# Mutating a nanobody against a bacterial DUF503 protein

The target was a bacterial protein containing DUF503, a domain of unknown function. The site comprised strands, neighbouring loops and part of a helix.

Target sequence: MIIGVRTFDLYIPGCRSLKEKRFVVKSLRDKIRSRFNVSVAEVDHHDLWQRVKIAVVVVNTSADYTNGLLDKVLQIVESERRVNIIEIQTELL

Starting nanobody: QVQLVETGGGLVQPGGSLRLSCTASGFTVGTYYMTWYRQAPGKQRELVAVIQRYDGRTNYTDSVRGRFTISRDNTKNMVYLQMNSLKPEDTAVYYCNVSGRNSWGQGTQVTVSS

Backbone model:
Amino acid sequence: MIIGVRTFDLYIPGCRSLKEKRFVVKSLRDKIRSRFNVSVAEVDHHDLWQRVKIAVVVVNTSADYTNGLLDKVLQIVESERRVNIIEIQTELL
Amino acid sequence: QVQLVETGGGLVQPGGSLRLSCTASGFTVGTYYMTWYRQAPGKQRELVAVIQRYDGRTNYTDSVRGRFTISRDNTKNMVYLQMNSLKPEDTAVYYCNVSGRNSWGQGTQVTVSS
Repeated sequence: MIIGVRTFDLYIPGCRSLKEKRFVVKSLRDKIRSRFNVSVAEVDHHDLWQRVKIAVVVVNTSADYTNGLLDKVLQIVESERRVNIIEIQTELL
Repeated sequence: QVQLVETGGGLVQPGGSLRLSCTASGFTVGTYYMTWYRQAPGKQRELVAVIQRYDGRTNYTDSVRGRFTISRDNTKNMVYLQMNSLKPEDTAVYYCNVSGRNSWGQGTQVTVSS
């Protein structure tokens, strides 16, 4: 059993409320979940308007498939013009 | 080993300019997310500027937008922070950082005298 976790520490420029932040985060989460069978959660920076850390989690039997899927998720996050990536961490468990 | 060395800090008058440099070794700056942070005495380290890998898209915290510019030179393996219209509130130790590494340099002190 392989558990793949990728965290994205994100900057949201110009965001002026938690409501506006939630909209951006929900849009990004929905985009990811519409393409992949993964879990997506906000895991840090809950009280900051212009920061969010999200975690994407997938369970599989293949490390290569898991890494490939997480790389496709990364492409989605990188193309999101409302955010900038500050840091990425990846773990296979 | 990954190393980051910040240089170019100093004492400057309000309204002045400085250019900070970050020399990287052990990785290629253009293939990573690079950031500048700063930490004033008694405050938490705060984000200043970010540059995305490959395409080089940049962004800034609101307090420096329009005054500071982050850039990189992949051939010299360096990241820069051009700081214009400096204010006393910009006084801090400035750090560059690379994503995926828990490695911080000593930073470089910027002091804007009042």

All structures and binding outcomes described here were computed, and none came from an assay. Numbering is sequential along each chain and follows no antibody scheme.

## Isoleucine in place of Val50

Isoleucine in place of Val50, in the binder's CDR2, pushed predicted binding upward. Valine had rested against target Asn84; the larger isoleucine also reached target Tyr11, probably filling space beside the ring. Although binder Tyr33 lost contact with target Ile88, the mutation was kept.

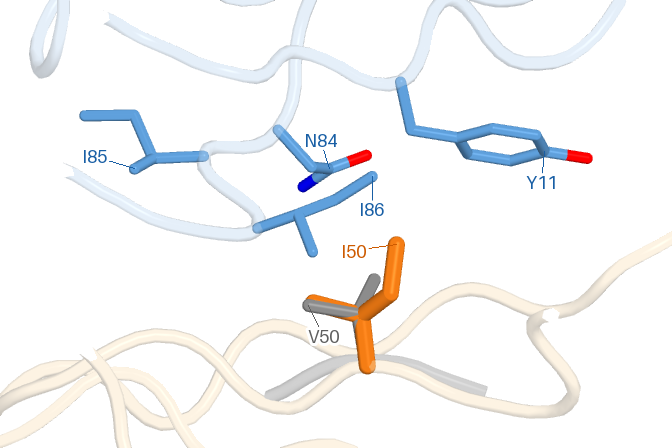
Isoleucine (orange) in place of Val50 (gray), with target Tyr11, Asn84 and Ile86 (blue). These views use one predicted model apiece and draw its polar contacts as dashes; only those that persist from model to model count as bonds in the text.

## Asparagine in place of Tyr33, serine in place of Gly100

Asparagine at CDR1 position 33 with serine at CDR3 position 100 sharply lowered predicted affinity. Tyrosine had hydrogen-bonded to target Glu78 and lain against Ile85, while the glycine backbone bonded to target Glu87. The variant could not be placed reliably, and neither mutation could be blamed alone.

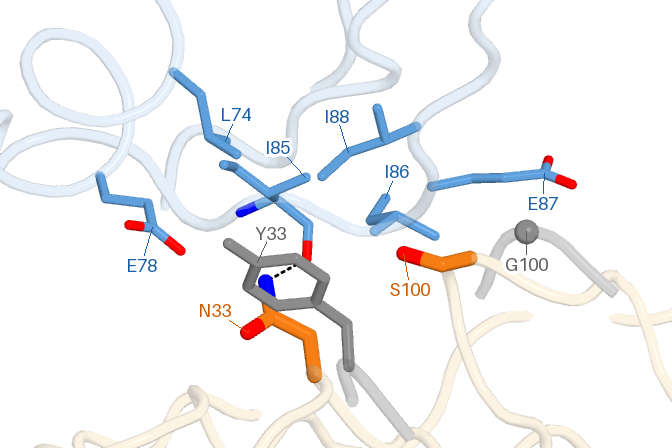
Asparagine and serine in place of Tyr33 and Gly100, with target Glu78, Ile85 and Glu87.

## Glutamine in place of Arg53

With glutamine in place of Arg53, in CDR2, the binder was predicted to be far poorer than the running best. Neutral glutamine could not reproduce arginine's salt bridge to target Glu78, which may explain why no dependable complex emerged.

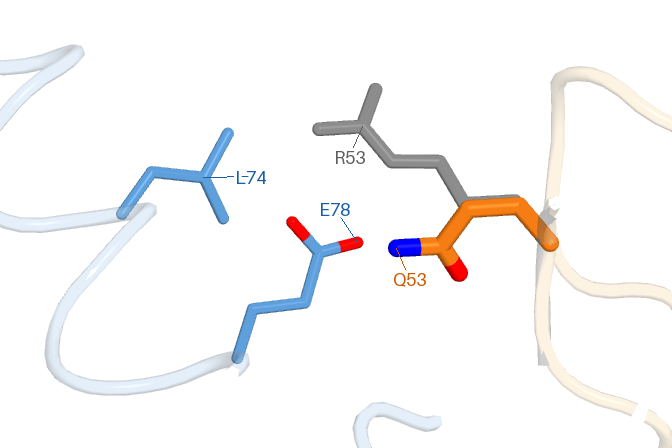
Glutamine in place of Arg53, laid onto the earlier pose, with target Leu74 and Glu78.

## Phenylalanine in place of Tyr33

Phenylalanine in place of Tyr33 shifted predicted binding favorably and was carried forward. The ring stayed against target Glu78 and Ile85 without the hydrogen bond, and binder Thr35 and Leu47 gained contact with target Ile86. The ring apparently mattered more than its hydroxyl.

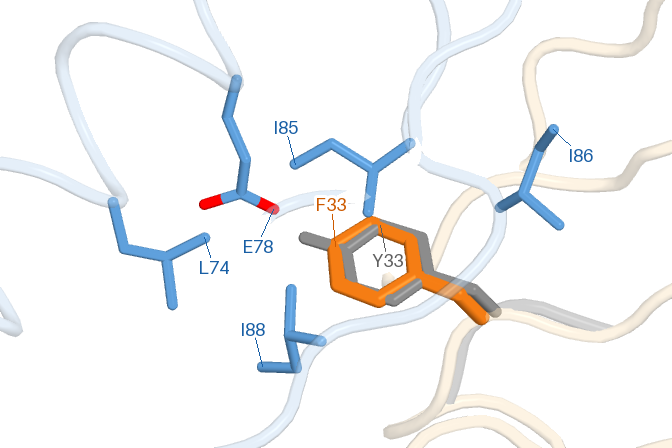
Phenylalanine in place of Tyr33, with target Glu78, Ile85 and Ile86.

## Phenylalanine in place of Thr35, histidine in place of Asn59

Modelling suggested that phenylalanine at CDR1 position 35 with histidine at CDR2 position 59 greatly loosened binding. Threonine had touched target Ile86; asparagine had met target Tyr11 and Pro13 and hydrogen-bonded to Asn84. Either larger residue might have crowded the interface, but the variant's placement was uncertain.

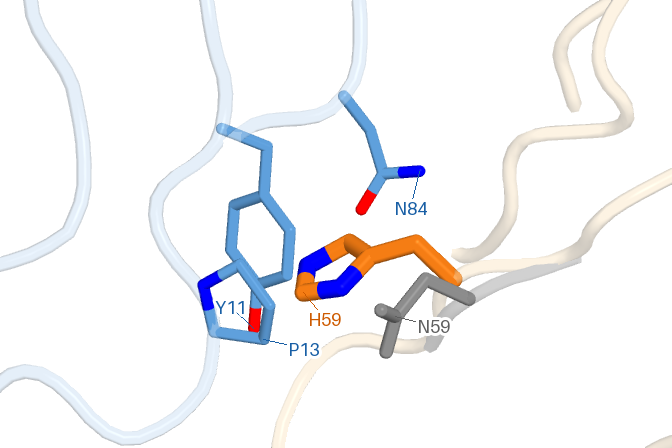
Histidine in place of Asn59, laid onto the earlier pose, with target Tyr11, Pro13 and Asn84.

## Leucine in place of Arg101

Leucine in place of Arg101, in CDR3, was predicted to leave the nanobody less able to bind. Arginine had only grazed target Glu87, and leucine made no lasting contact. Lost charge attraction was one possible cause.

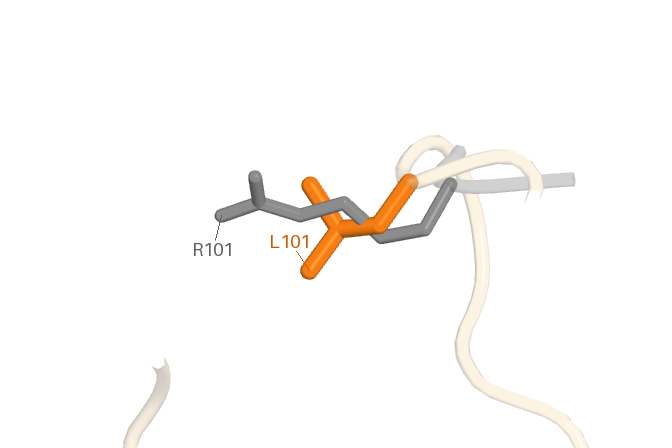
Leucine in place of Arg101, with no target residue close enough to draw.

## Aspartate in place of Thr31

Aspartate in place of Thr31 moved predicted binding essentially nowhere and was not retained. Neither residue at this CDR1 position engaged the target consistently.

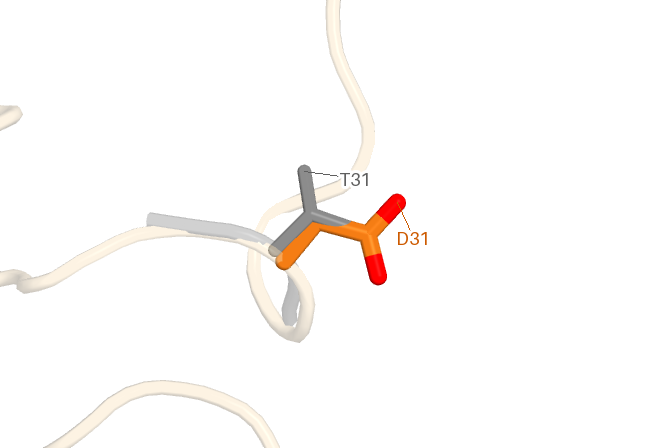
Aspartate in place of Thr31, with no target residue close enough to draw.

## Histidine in place of Gly100

Histidine in place of Gly100 lowered computed affinity steeply. It reached target Ile88, but the backbone hydrogen bond to target Glu87 disappeared. Glycine may have permitted a conformation or close approach that a side chain hindered.

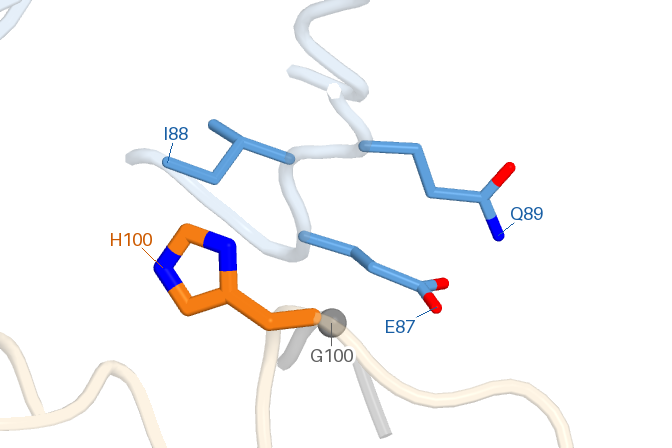
Histidine in place of Gly100, with target Glu87, Ile88 and Gln89.

## Tyrosine in place of Phe33, proline in place of Ser99

With tyrosine restored at 33 and proline at CDR3 position 99, the binder was expected to be far poorer than the running best. Tyrosine regained its bond to target Glu78. Proline, like serine, lay against target Glu87, but binder Gly100 lost its backbone bond there. Proline may have distorted the loop, though this step did not isolate it.

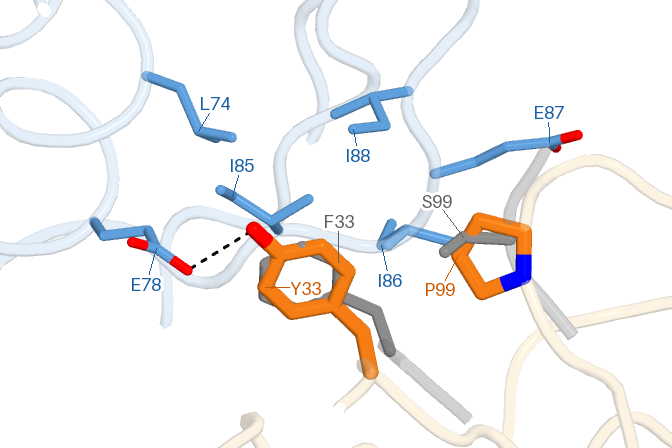
Tyrosine and proline in place of Phe33 and Ser99, with target Glu78, Ile85 and Glu87.

## Leucine in place of Arg57

Leucine in place of Arg57, in CDR2, shifted predicted binding very unfavorably. Despite lying against the like-charged target Arg81, arginine had hydrogen-bonded to the backbone of target Glu78. Leucine's side chain could offer no such bond, plausibly why no convincing arrangement was found.

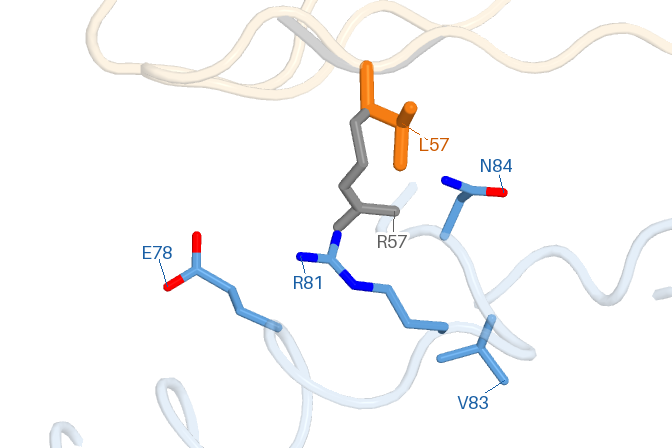
Leucine in place of Arg57, laid onto the earlier pose, with target Glu78 and Arg81.

## Serine in place of Tyr32, leucine in place of Arg101

The modelled complex suggested that serine at CDR1 position 32 with leucine at 101 tightened binding, and both entered the running best. Position 32 had no persistent contact before or after, and leucine, like arginine, merely brushed target Glu87. Because leucine alone had been unfavorable, serine appeared to make the difference, for reasons the contacts did not reveal.

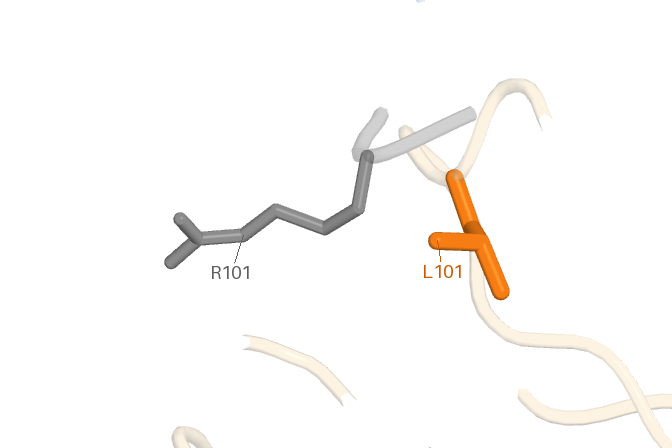
Leucine in place of Arg101, with no target residue near enough to show.

## Arginine in place of Phe33

Arginine in place of Phe33 was predicted to leave the nanobody much less able to bind. No trustworthy complex resulted; a flexible, charged chain presumably could not replace the ring against target Ile85, even with acidic Glu78 nearby.

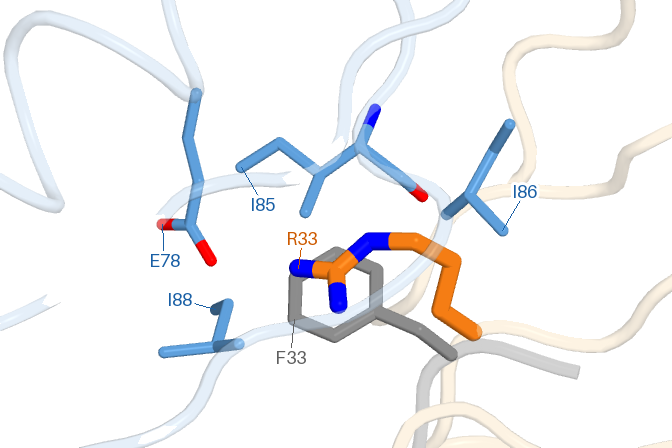
Arginine in place of Phe33, with target Glu78 and Ile85.

## Aspartate in place of Asn59

Aspartate in place of Asn59 pushed predicted binding downward, although its contacts with target Tyr11, Pro13 and Asn84 persisted. Binder Gln52 gained contact with target Ile85, while binder Arg57 exchanged its bond to the target's Glu78 backbone for one to Asn84. That exchange, or partial burial of a charge, may have been costly.

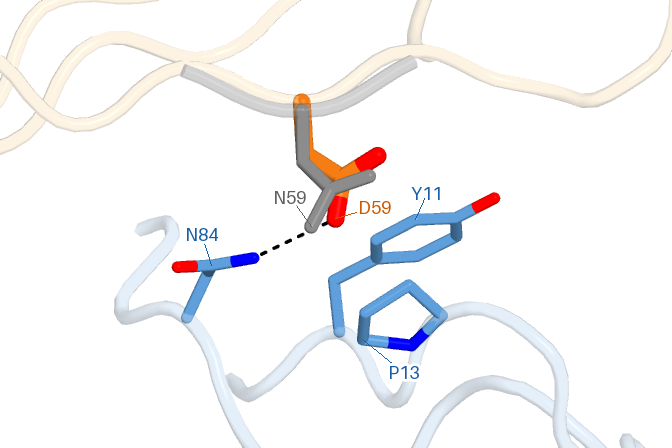
Aspartate in place of Asn59, with target Tyr11, Pro13 and Asn84.

## Lysine in place of Arg57, phenylalanine in place of Leu101

Lysine at 57 with phenylalanine at 101 greatly lowered predicted affinity. Neither held contact with the target, and binder Thr61 parted from target Tyr11. The lost bond to the target's Glu78 backbone suggested that charge alone could not replace arginine, although the mutations were not separated.

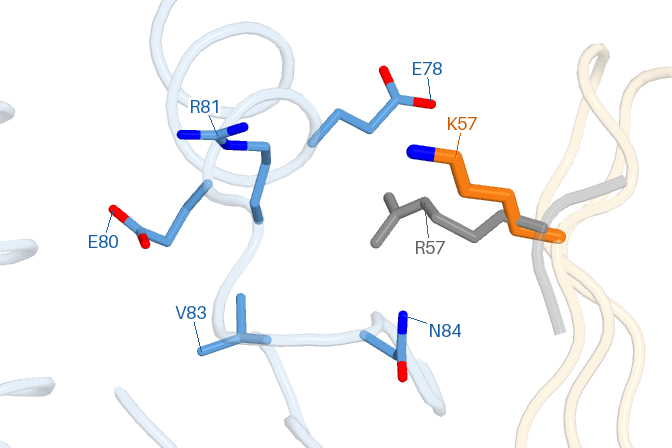
Lysine in place of Arg57, with target Glu78, Arg81 and Asn84.

## Isoleucine in place of Val29, aspartate in place of Thr31

With isoleucine at 29 and aspartate at 31, predicted binding was about on par with the running best, and neither was kept. Both CDR1 positions remained without sustained target contact.

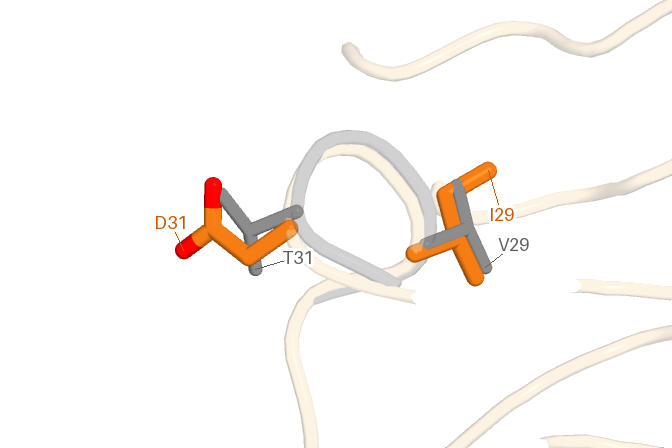
Isoleucine and aspartate in place of Val29 and Thr31, with no target residue near enough to show.

## Asparagine in place of Asp55

Asparagine in place of Asp55, in CDR2, shifted computed binding unfavorably. Neither residue touched the target steadily, and binder Asn59 gained contact with target Asn84, so the contacts left the decline unexplained. Longer-range attraction to target Arg81 may have been lost.

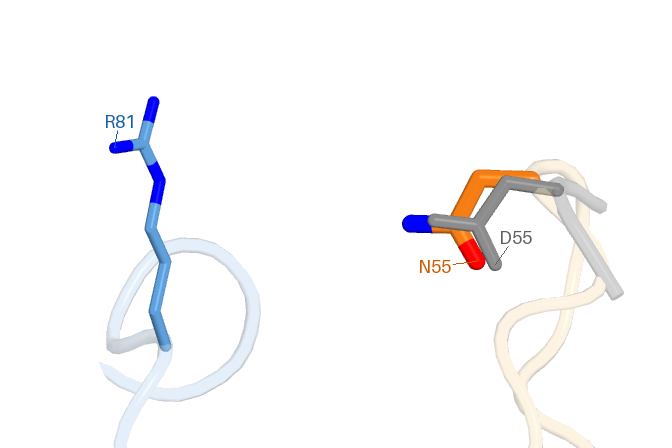
Asparagine in place of Asp55, with target Arg81.

## The resulting design and the target's preferences

The overall best carried serine in place of Tyr32, phenylalanine in place of Tyr33, isoleucine in place of Val50 and leucine in place of Arg101. It was predicted to bind far better than the start, through a confidently modelled interface.

Final sequence: QVQLVETGGGLVQPGGSLRLSCTASGFTVGTSFMTWYRQAPGKQRELVAIIQRYDGRTNYTDSVRGRFTISRDNTKNMVYLQMNSLKPEDTAVYYCNVSGLNSWGQGTQVTVSS

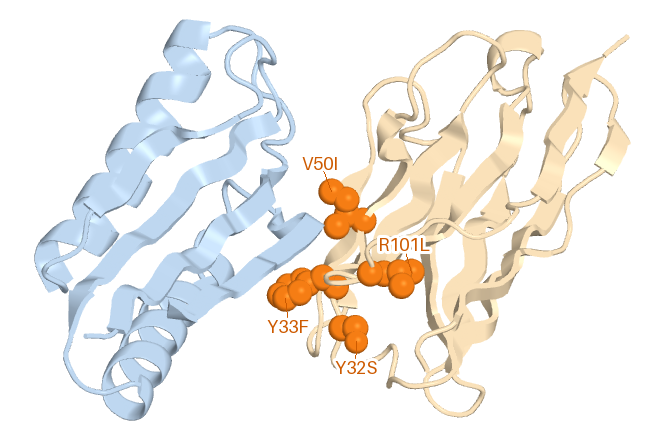
The final complex, with the target pale blue, the binder pale orange and the mutated side chains as orange spheres.

At the target's helix, the predictions favored binder arginines at 53 and 57, engaging the side chain and backbone of Glu78 respectively, and phenylalanine at 33 against Glu78 and neighbouring Ile85. Around target Tyr11 and Asn84, they favored hydrophobic isoleucine at 50 and neutral asparagine at 59. Beside target Glu87, they favored keeping the small Ser99 and Gly100, the latter bonding through its backbone. Binder Gln52, Tyr60 and Asp62 supplied further hydrogen bonds but were never varied.

The predictions disfavored losing the ring at 33, replacing Arg53 or Arg57, adding charge at 59, neutralizing Asp55 or enlarging Gly100. Phenylalanine at 35 and proline at 99 remained suspect only from paired mutations, and leucine at 101 was favored only alongside serine at 32.